# Questions for a Nanobody on an IS110 Family Transposase

What are we trying to hold? The target is an IS110 family transposase from a Saprospiraceae bacterium, possibly just one domain of it. IS110 transposases help mobile DNA elements move. The binder is a nanobody, a single antibody domain that usually grips with three loops, CDR1 to CDR3. No laboratory measurements stand behind what follows: structures and binding outcomes alike are computed predictions.

Target sequence: MGAEQNLKEWKPLGNFFYDLRILTRQHEVLQKNITSEKNRLHAAETAARQVKIELTQIKQLITFLKKQLAIIEVEIHKMIETNPTYKDKFARVCKLHGIATLSAATIIAETGGFELFENYKQVVSYAGYDVVENQSGKTSRQN

Starting nanobody, our first baseline: EVQLVESGGGVVQPGGSLRLSCVASRIDFSPLYMAWYRQTPGNQRDWLATIVDPDVTAYADSVKGRFTVSRDNAKNTVYLQMNSLRPEDTALYYCRDLRRPYWGQGTLVTVSS

Residues are numbered sequentially along each chain shown.

Where does the nanobody sit? It lies along a target helix offering Lys67, Ala70, Ile71, Glu73, Val74, His77, Lys78 and Glu81, and reaches a nearby loop around Gly98. So the surface mixes a greasy strip with charges of both signs. In the starting model, binder Val52 and Val56 cover the greasy strip, Tyr37 and Thr50 hydrogen-bond to His77, and CDR3 brings Leu98 against His77 and Arg99 into a salt bridge with Glu73.

## R99E + R100Y

Is this binder improved by R99E + R100Y, two edits in CDR3? It appears not; predicted binding worsens, and the baseline stays. Arg99 gives up its salt bridge with target Glu73, and Glu99 only grazes Ala100. Arg100 had merely brushed Ala100, and Tyr100 finds no lasting contact. A likely reason is charge: an acid now stands where a base had paired with an acid.

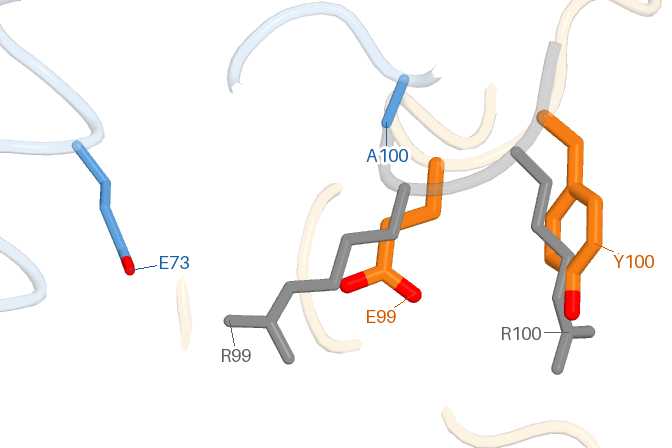
R99E + R100Y, with the old side chains in gray, the new ones in orange, and target Glu73 and Ala100 in blue. In every panel, a dashed line is a polar contact in that particular model; a bond that most other predictions lack is treated as absent in the text.

## R96T + R99E

Does R96T + R99E, also in CDR3, favour or disfavour binding? It disfavours it, by prediction, so the baseline is unchanged. Arg96 had only light contact with target Cys94 and Thr101; Thr96 has none that lasts. Glu99 again replaces the salt bridge to Glu73 with a slight touch on Ala100. The shorter, uncharged Thr96 and the reversed charge at 99 may both contribute, and this mutant cannot separate them.

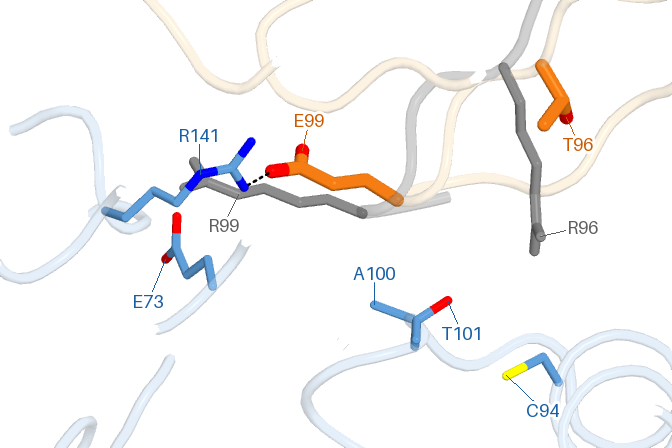
R96T + R99E, drawn with target Glu73, Cys94, Ala100, Thr101 and Arg141.

## R99K + P101Y

Does R99K + P101Y impair binding? No; predicted binding is left about the same, and the baseline stands. Lys99 keeps the positive charge but loses the salt bridge to Glu73. Tyr101 rests on target Lys95, where Pro101 had rested on Gly98. Meanwhile the binder's unedited Arg96 forms a salt bridge with Glu81, which may offset the one lost.

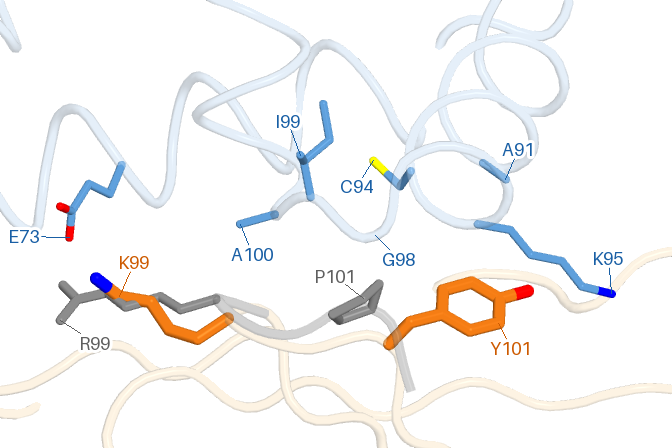
R99K + P101Y, drawn with target Glu73, Ala91, Cys94, Lys95, Gly98, Ile99 and Ala100.

## T50S + L98V

How should we label T50S in CDR2 with L98V in CDR3: gain, loss or neutral? A loss, by prediction; neither edit is kept. Yet the listed contacts hardly change. Ser50 still hydrogen-bonds to target His77, and Val98 still lies against that same histidine. Both new side chains are slightly smaller, so perhaps they fill the space less well, but the contacts alone do not settle it.

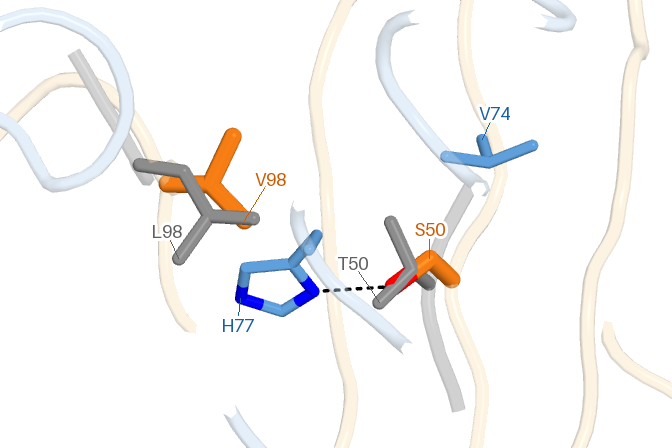
T50S + L98V, drawn with target Val74 and His77.

## L98T + P101F

Could L98T + P101F give the binder a tighter hold? No, the predicted hold stays similar, and the baseline remains. Thr98 keeps its place against target His77. Phe101 leans on Cys94 where Pro101 had leaned on Gly98. One contact is exchanged for another, which fits a level result.

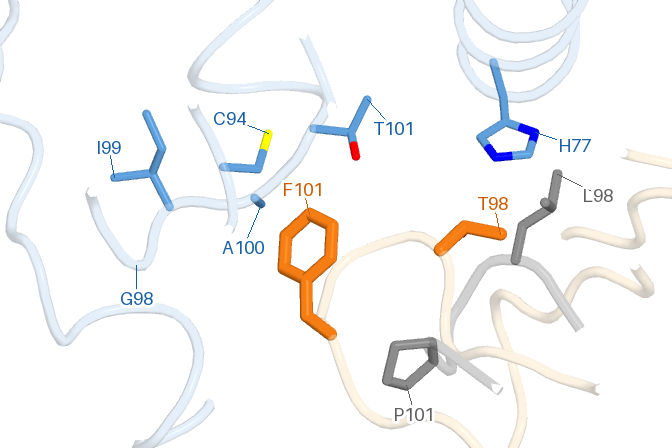
L98T + P101F, drawn with target His77, Cys94, Gly98, Ile99, Ala100 and Thr101.

## R96V + P101W

What binding outcome should we expect from R96V + P101W? One likely comparable to the baseline, which therefore stays. Val96 loses Arg96's faint touches on Cys94 and Thr101. The large Trp101 covers target Ala91, Cys94 and Lys95, but the whole pose shifts and Arg99 loses its salt bridge with Glu73. The added aromatic surface probably just pays for that loss.

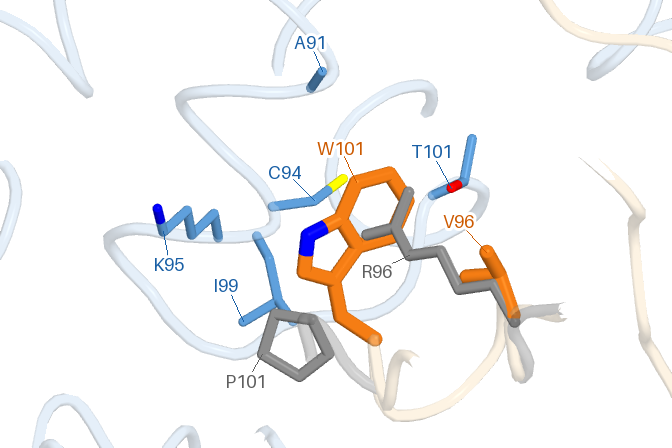
R96V + P101W, with the old binder laid onto the new pose and target Ala91, Cys94, Lys95, Ile99 and Thr101 drawn.

## S30R + P101Q

Is the binder improved by S30R in CDR1 with P101Q in CDR3? It appears so, by prediction, and both edits are carried forward into a new baseline. Residue 30 has no steady target contact before or after. Gln101, though, packs against Cys94, and its side chain hydrogen-bonds to the backbone of Ile99 and to Thr101. Arg99 trades its salt bridge with Glu73 for a backbone-to-backbone bond with Ala100, while Arg96 pairs with Glu81. A polar side chain plausibly suits this loop better than proline, but the edits came together, so neither earns sole credit.

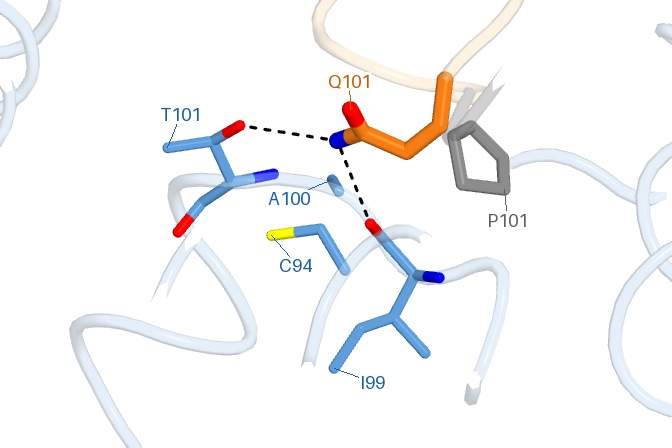
P101Q, with the old binder laid onto the new pose and target Cys94, Ile99, Ala100 and Thr101 drawn.

## L98T + Q101F

With glutamine now at 101, does L98T + Q101F favour binding? It disfavours it, the model predicts, and the baseline holds. Thr98 still packs on His77 and bonds to Thr101 through its backbone. Phe101 merely grazes Cys94 and Ile99, and both of Gln101's hydrogen bonds vanish. Arg99 regains its salt bridge with Glu73, but Tyr33 no longer packs there. Phenylalanine's side chain cannot hydrogen-bond as glutamine's does, a probable part of the cost.

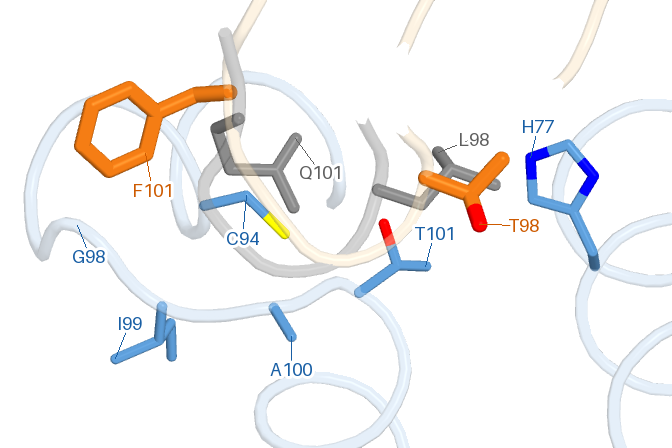
L98T + Q101F, drawn with target His77, Cys94, Gly98, Ile99, Ala100 and Thr101.

## L98H

Does L98H, on its own, impair binding? Yes, predicted binding is impaired, and Leu98 stays. His98 still packs on target His77 and even adds a hydrogen bond to Thr101. Around it, however, Tyr33 leaves Glu73, Arg96 loses its salt bridge with Glu81, and Arg99 loses its backbone bond with Ala100. The polar ring probably fits less comfortably than leucine, at its neighbours' expense.

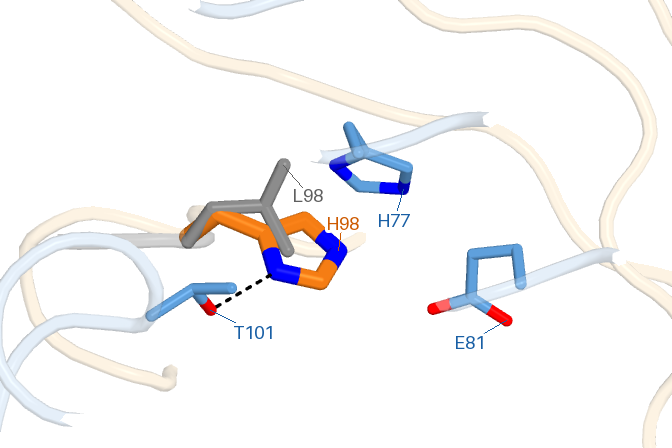
L98H, drawn with target His77, Glu81 and Thr101.

## R99E

Here is R99E again, now alone and on a baseline where Arg99 no longer pairs with Glu73. Gain, loss or neutral? A gain, by prediction, and Glu99 joins the baseline. The one listed contact, a backbone-to-backbone hydrogen bond with target Ala100, is the same before and after. The contacts therefore do not explain the improvement; they show only that this time there was no salt bridge to lose.

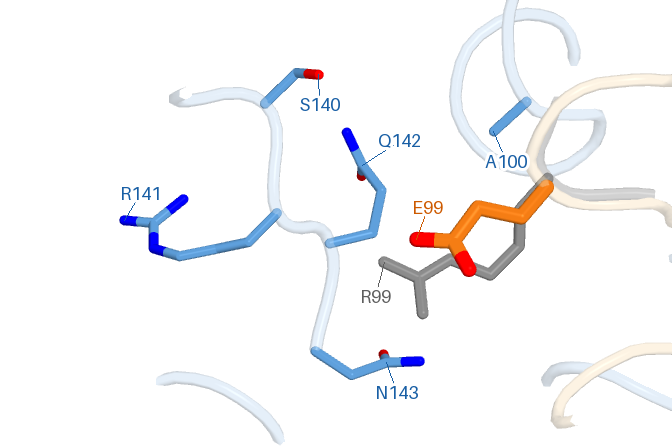
R99E, drawn with target Ala100, Ser140, Arg141, Gln142 and Asn143.

## D53T + Q101F

Could D53T in CDR2 with Q101F in CDR3 tighten the hold? No, a far looser hold is predicted, and the baseline stays. Asp53 had only brushed Ala70, and Thr53 touches nothing steadily. Phe101 packs on Cys94, Gly98 and Ile99 but lacks Gln101's hydrogen bonds. The pose shifts too: Leu98 and Glu99 lose backbone bonds to Thr101 and Ala100, while Asp46 gains a salt bridge with Lys87. Losing so many polar contacts to the loop likely outweighs the extra packing.

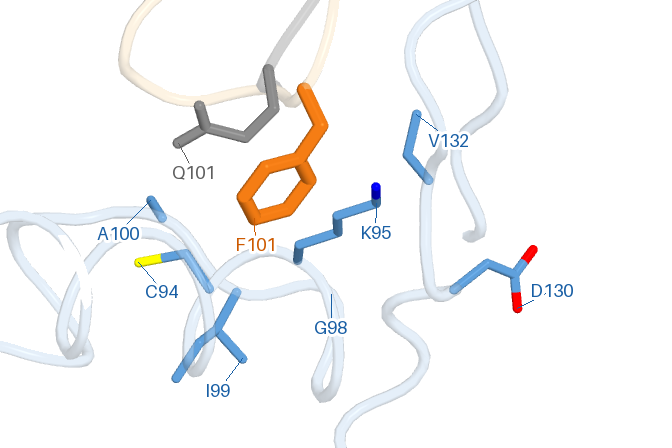
Q101F, with the old binder laid onto the new pose and target Cys94, Lys95, Gly98, Ile99, Ala100, Asp130 and Val132 drawn.

## D53P + P54L

What should we expect from D53P + P54L, neighbours in CDR2? Binding likely improved relative to the baseline, so both are carried forward. Pro53 still makes only slight contact, now with Ala70 and Glu73. Leu54 does more: where Pro54 grazed Lys67 and Ala70, it packs on Lys66 and Lys67. Tyr33 also gains a hydrogen bond to Glu73, and Val56 now packs on Lys67. Leucine's longer greasy side chain can cover the carbon chains of the lysines, a plausible reason, though the pair was not separated.

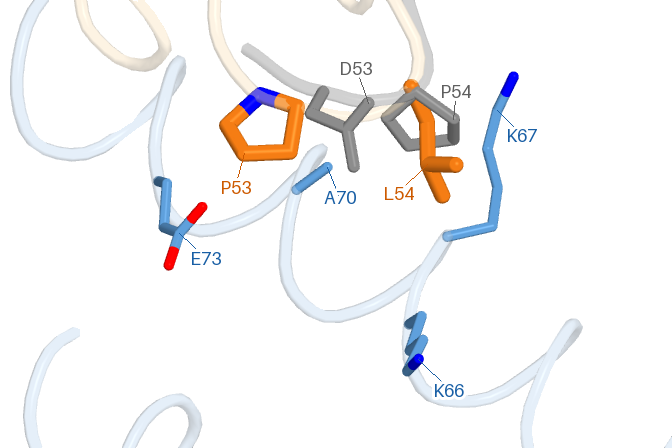
D53P + P54L, drawn with target Lys66, Lys67, Ala70 and Glu73.

## A58L + L98N

Is the binder improved by A58L in CDR2 with L98N in CDR3? It appears not; predicted binding is far worse, and the baseline stands. Ala58 had packed on target Val74, and Leu98 on His77, with backbone hydrogen bonds to Thr101. For the mutant, the model settles on no reliable pose, so there are no new contacts to read. Polar Asn98 may forfeit the greasy contact, and the larger Leu58 may crowd its spot.

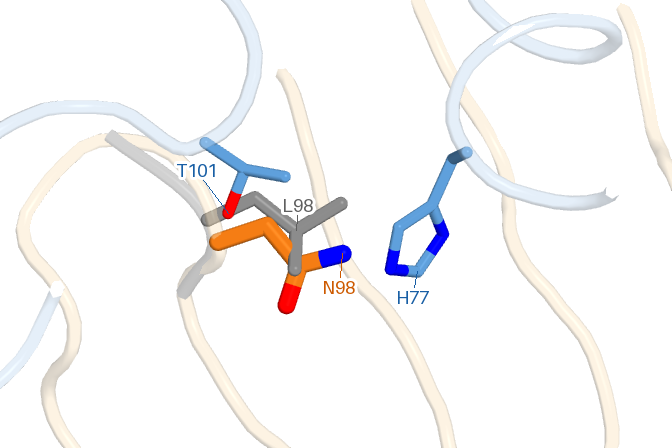
L98N, with the mutant laid onto the earlier design's pose and target His77 and Thr101 drawn.

## T50F + V52L

Does T50F + V52L, both in CDR2, favour binding? It strongly disfavours it, by prediction, and neither is kept. Phe50 spreads over His77, Lys78 and Glu81 but gives up Thr50's hydrogen bond to His77. Leu52 packs on Glu73, Val74 and His77, leaving Ala70. Elsewhere Tyr37 loses its bond to His77, and Ala58 its contact with Val74. More side chain does not mean a better fit: the added bulk probably disturbs its surroundings.

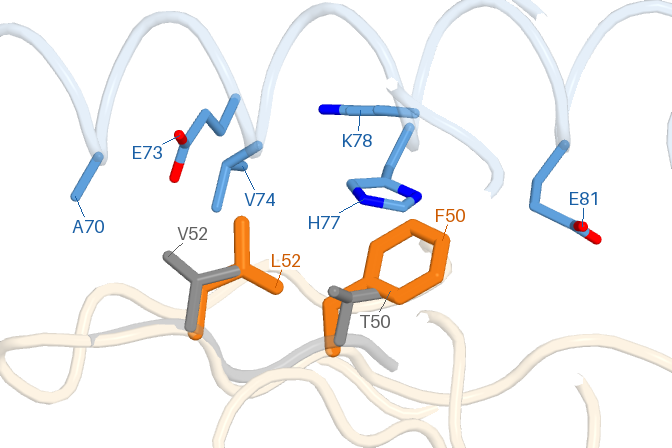
T50F + V52L, drawn with target Ala70, Glu73, Val74, His77, Lys78 and Glu81.

## V56N + Y59E

Does V56N + Y59E, again in CDR2, impair binding? Yes, the prediction is worse binding, and the baseline remains. Val56 had covered Lys67, Ala70, Ile71 and Val74; Asn56 keeps only Ala70 and Ile71. Residue 59 grazes Lys78 either way. Val52 adds packing on Glu73, but Tyr37's bond to His77 and Ala58's contact with Val74 are lost. A polar side chain is probably a poor match for this greasy strip.

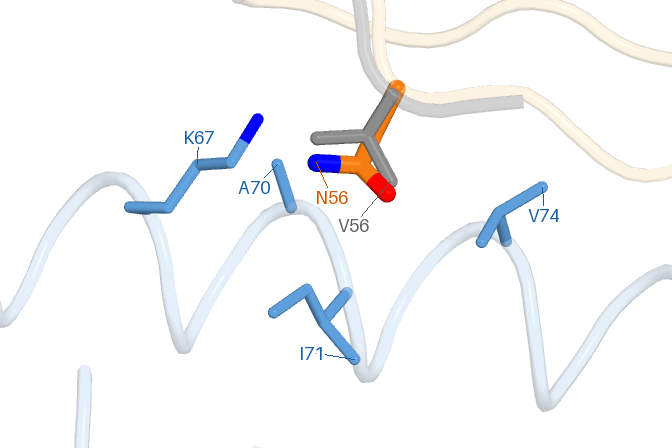
V56N, drawn with target Lys67, Ala70, Ile71 and Val74.

## L98Y

If histidine fails to help at 98, how should we label tyrosine? A loss, by prediction; Leu98 is retained. Tyr98 still packs on His77 and keeps one backbone hydrogen bond to Thr101, but loses the backbone-to-backbone one. Glu99 loses its bond with Ala100, and Gln101 its bond to Ile99's backbone. The larger ring likely unsettles the loop beside it.

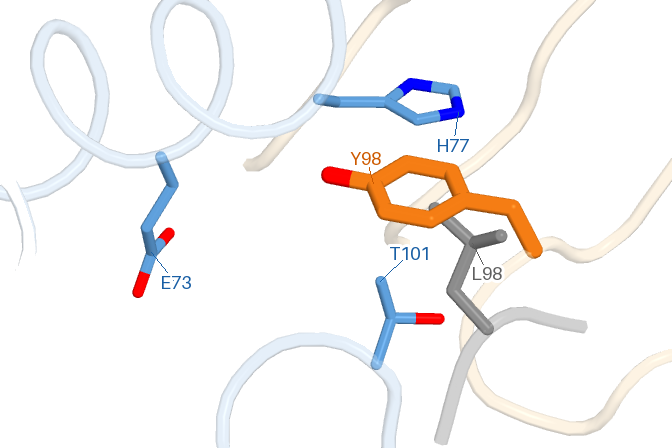
L98Y, drawn with target Glu73, His77 and Thr101.

## V56H + L98R

Could V56H in CDR2 with L98R in CDR3 give a tighter hold? No, a much looser one is predicted, and the baseline is unchanged. Val56 had covered the greasy strip and Leu98 had packed on His77. The mutant yields no dependable pose, so its contacts cannot be compared. Replacing two greasy side chains with polar or charged ones is a likely cause, with the blame unassigned between them.

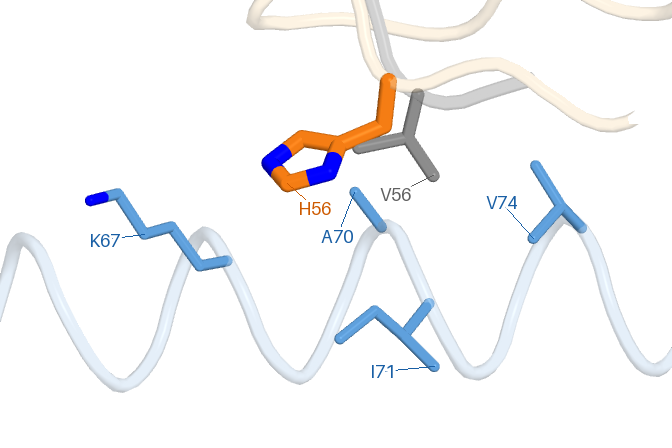
V56H, drawn with target Lys67, Ala70, Ile71 and Val74.

## Which design comes out on top?

The best prediction belongs to the baseline carrying S30R, D53P, P54L, R99E and P101Q, ranked far above the start.

Best design: EVQLVESGGGVVQPGGSLRLSCVASRIDFRPLYMAWYRQTPGNQRDWLATIVPLDVTAYADSVKGRFTVSRDNAKNTVYLQMNSLRPEDTALYYCRDLERQYWGQGTLVTVSS

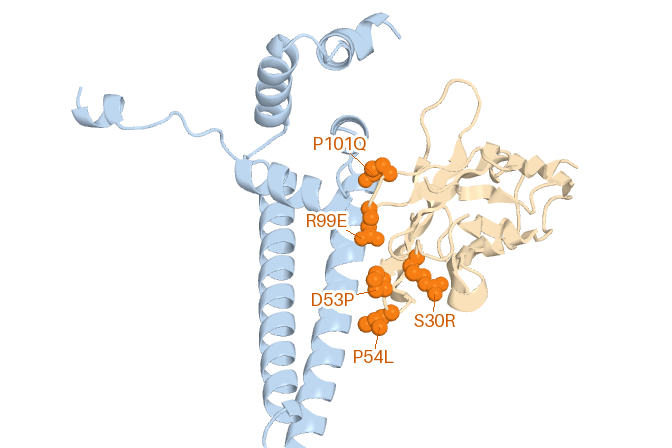
The whole final complex, with the target in pale blue, the binder in pale orange, and side chains that differ from the start as orange spheres.

## What does this target want from a binder?

The predictions favour a greasy CDR2 over the helix. Val56 covers Lys67, Ala70, Ile71 and Val74; both mutants with a polar residue there do worse, though each carries a second edit. Val52 and Ala58 add modest packing, and bulkier replacements fare badly in pairs. Leu54, brought in with Pro53, suits the lysine side chains. Thr50 offers a small polar contact to His77, which Phe50 gives up.

In CDR3, leucine is the safest choice at 98. Histidine and tyrosine each lose alone; other replacements lose in pairs, except threonine beside Phe101, which held level on the starting design. At 101, glutamine suits the loop's polar groups, and both mutants replacing it with phenylalanine do worse. At 99, context decides: glutamate helps alone once the salt bridge to Glu73 is gone, for reasons the contacts leave open.

Tyr33, Tyr37 and Arg96 complete the modelled grip through Glu73, His77 and Glu81. The tyrosines were never edited, and Arg96 was changed only in pairs, so their individual worth is unproven. What to avoid? Polar groups over the greasy strip, extra bulk where the fit is close, and edits that cost the hydrogen bonds to the loop from Ile99 to Thr101.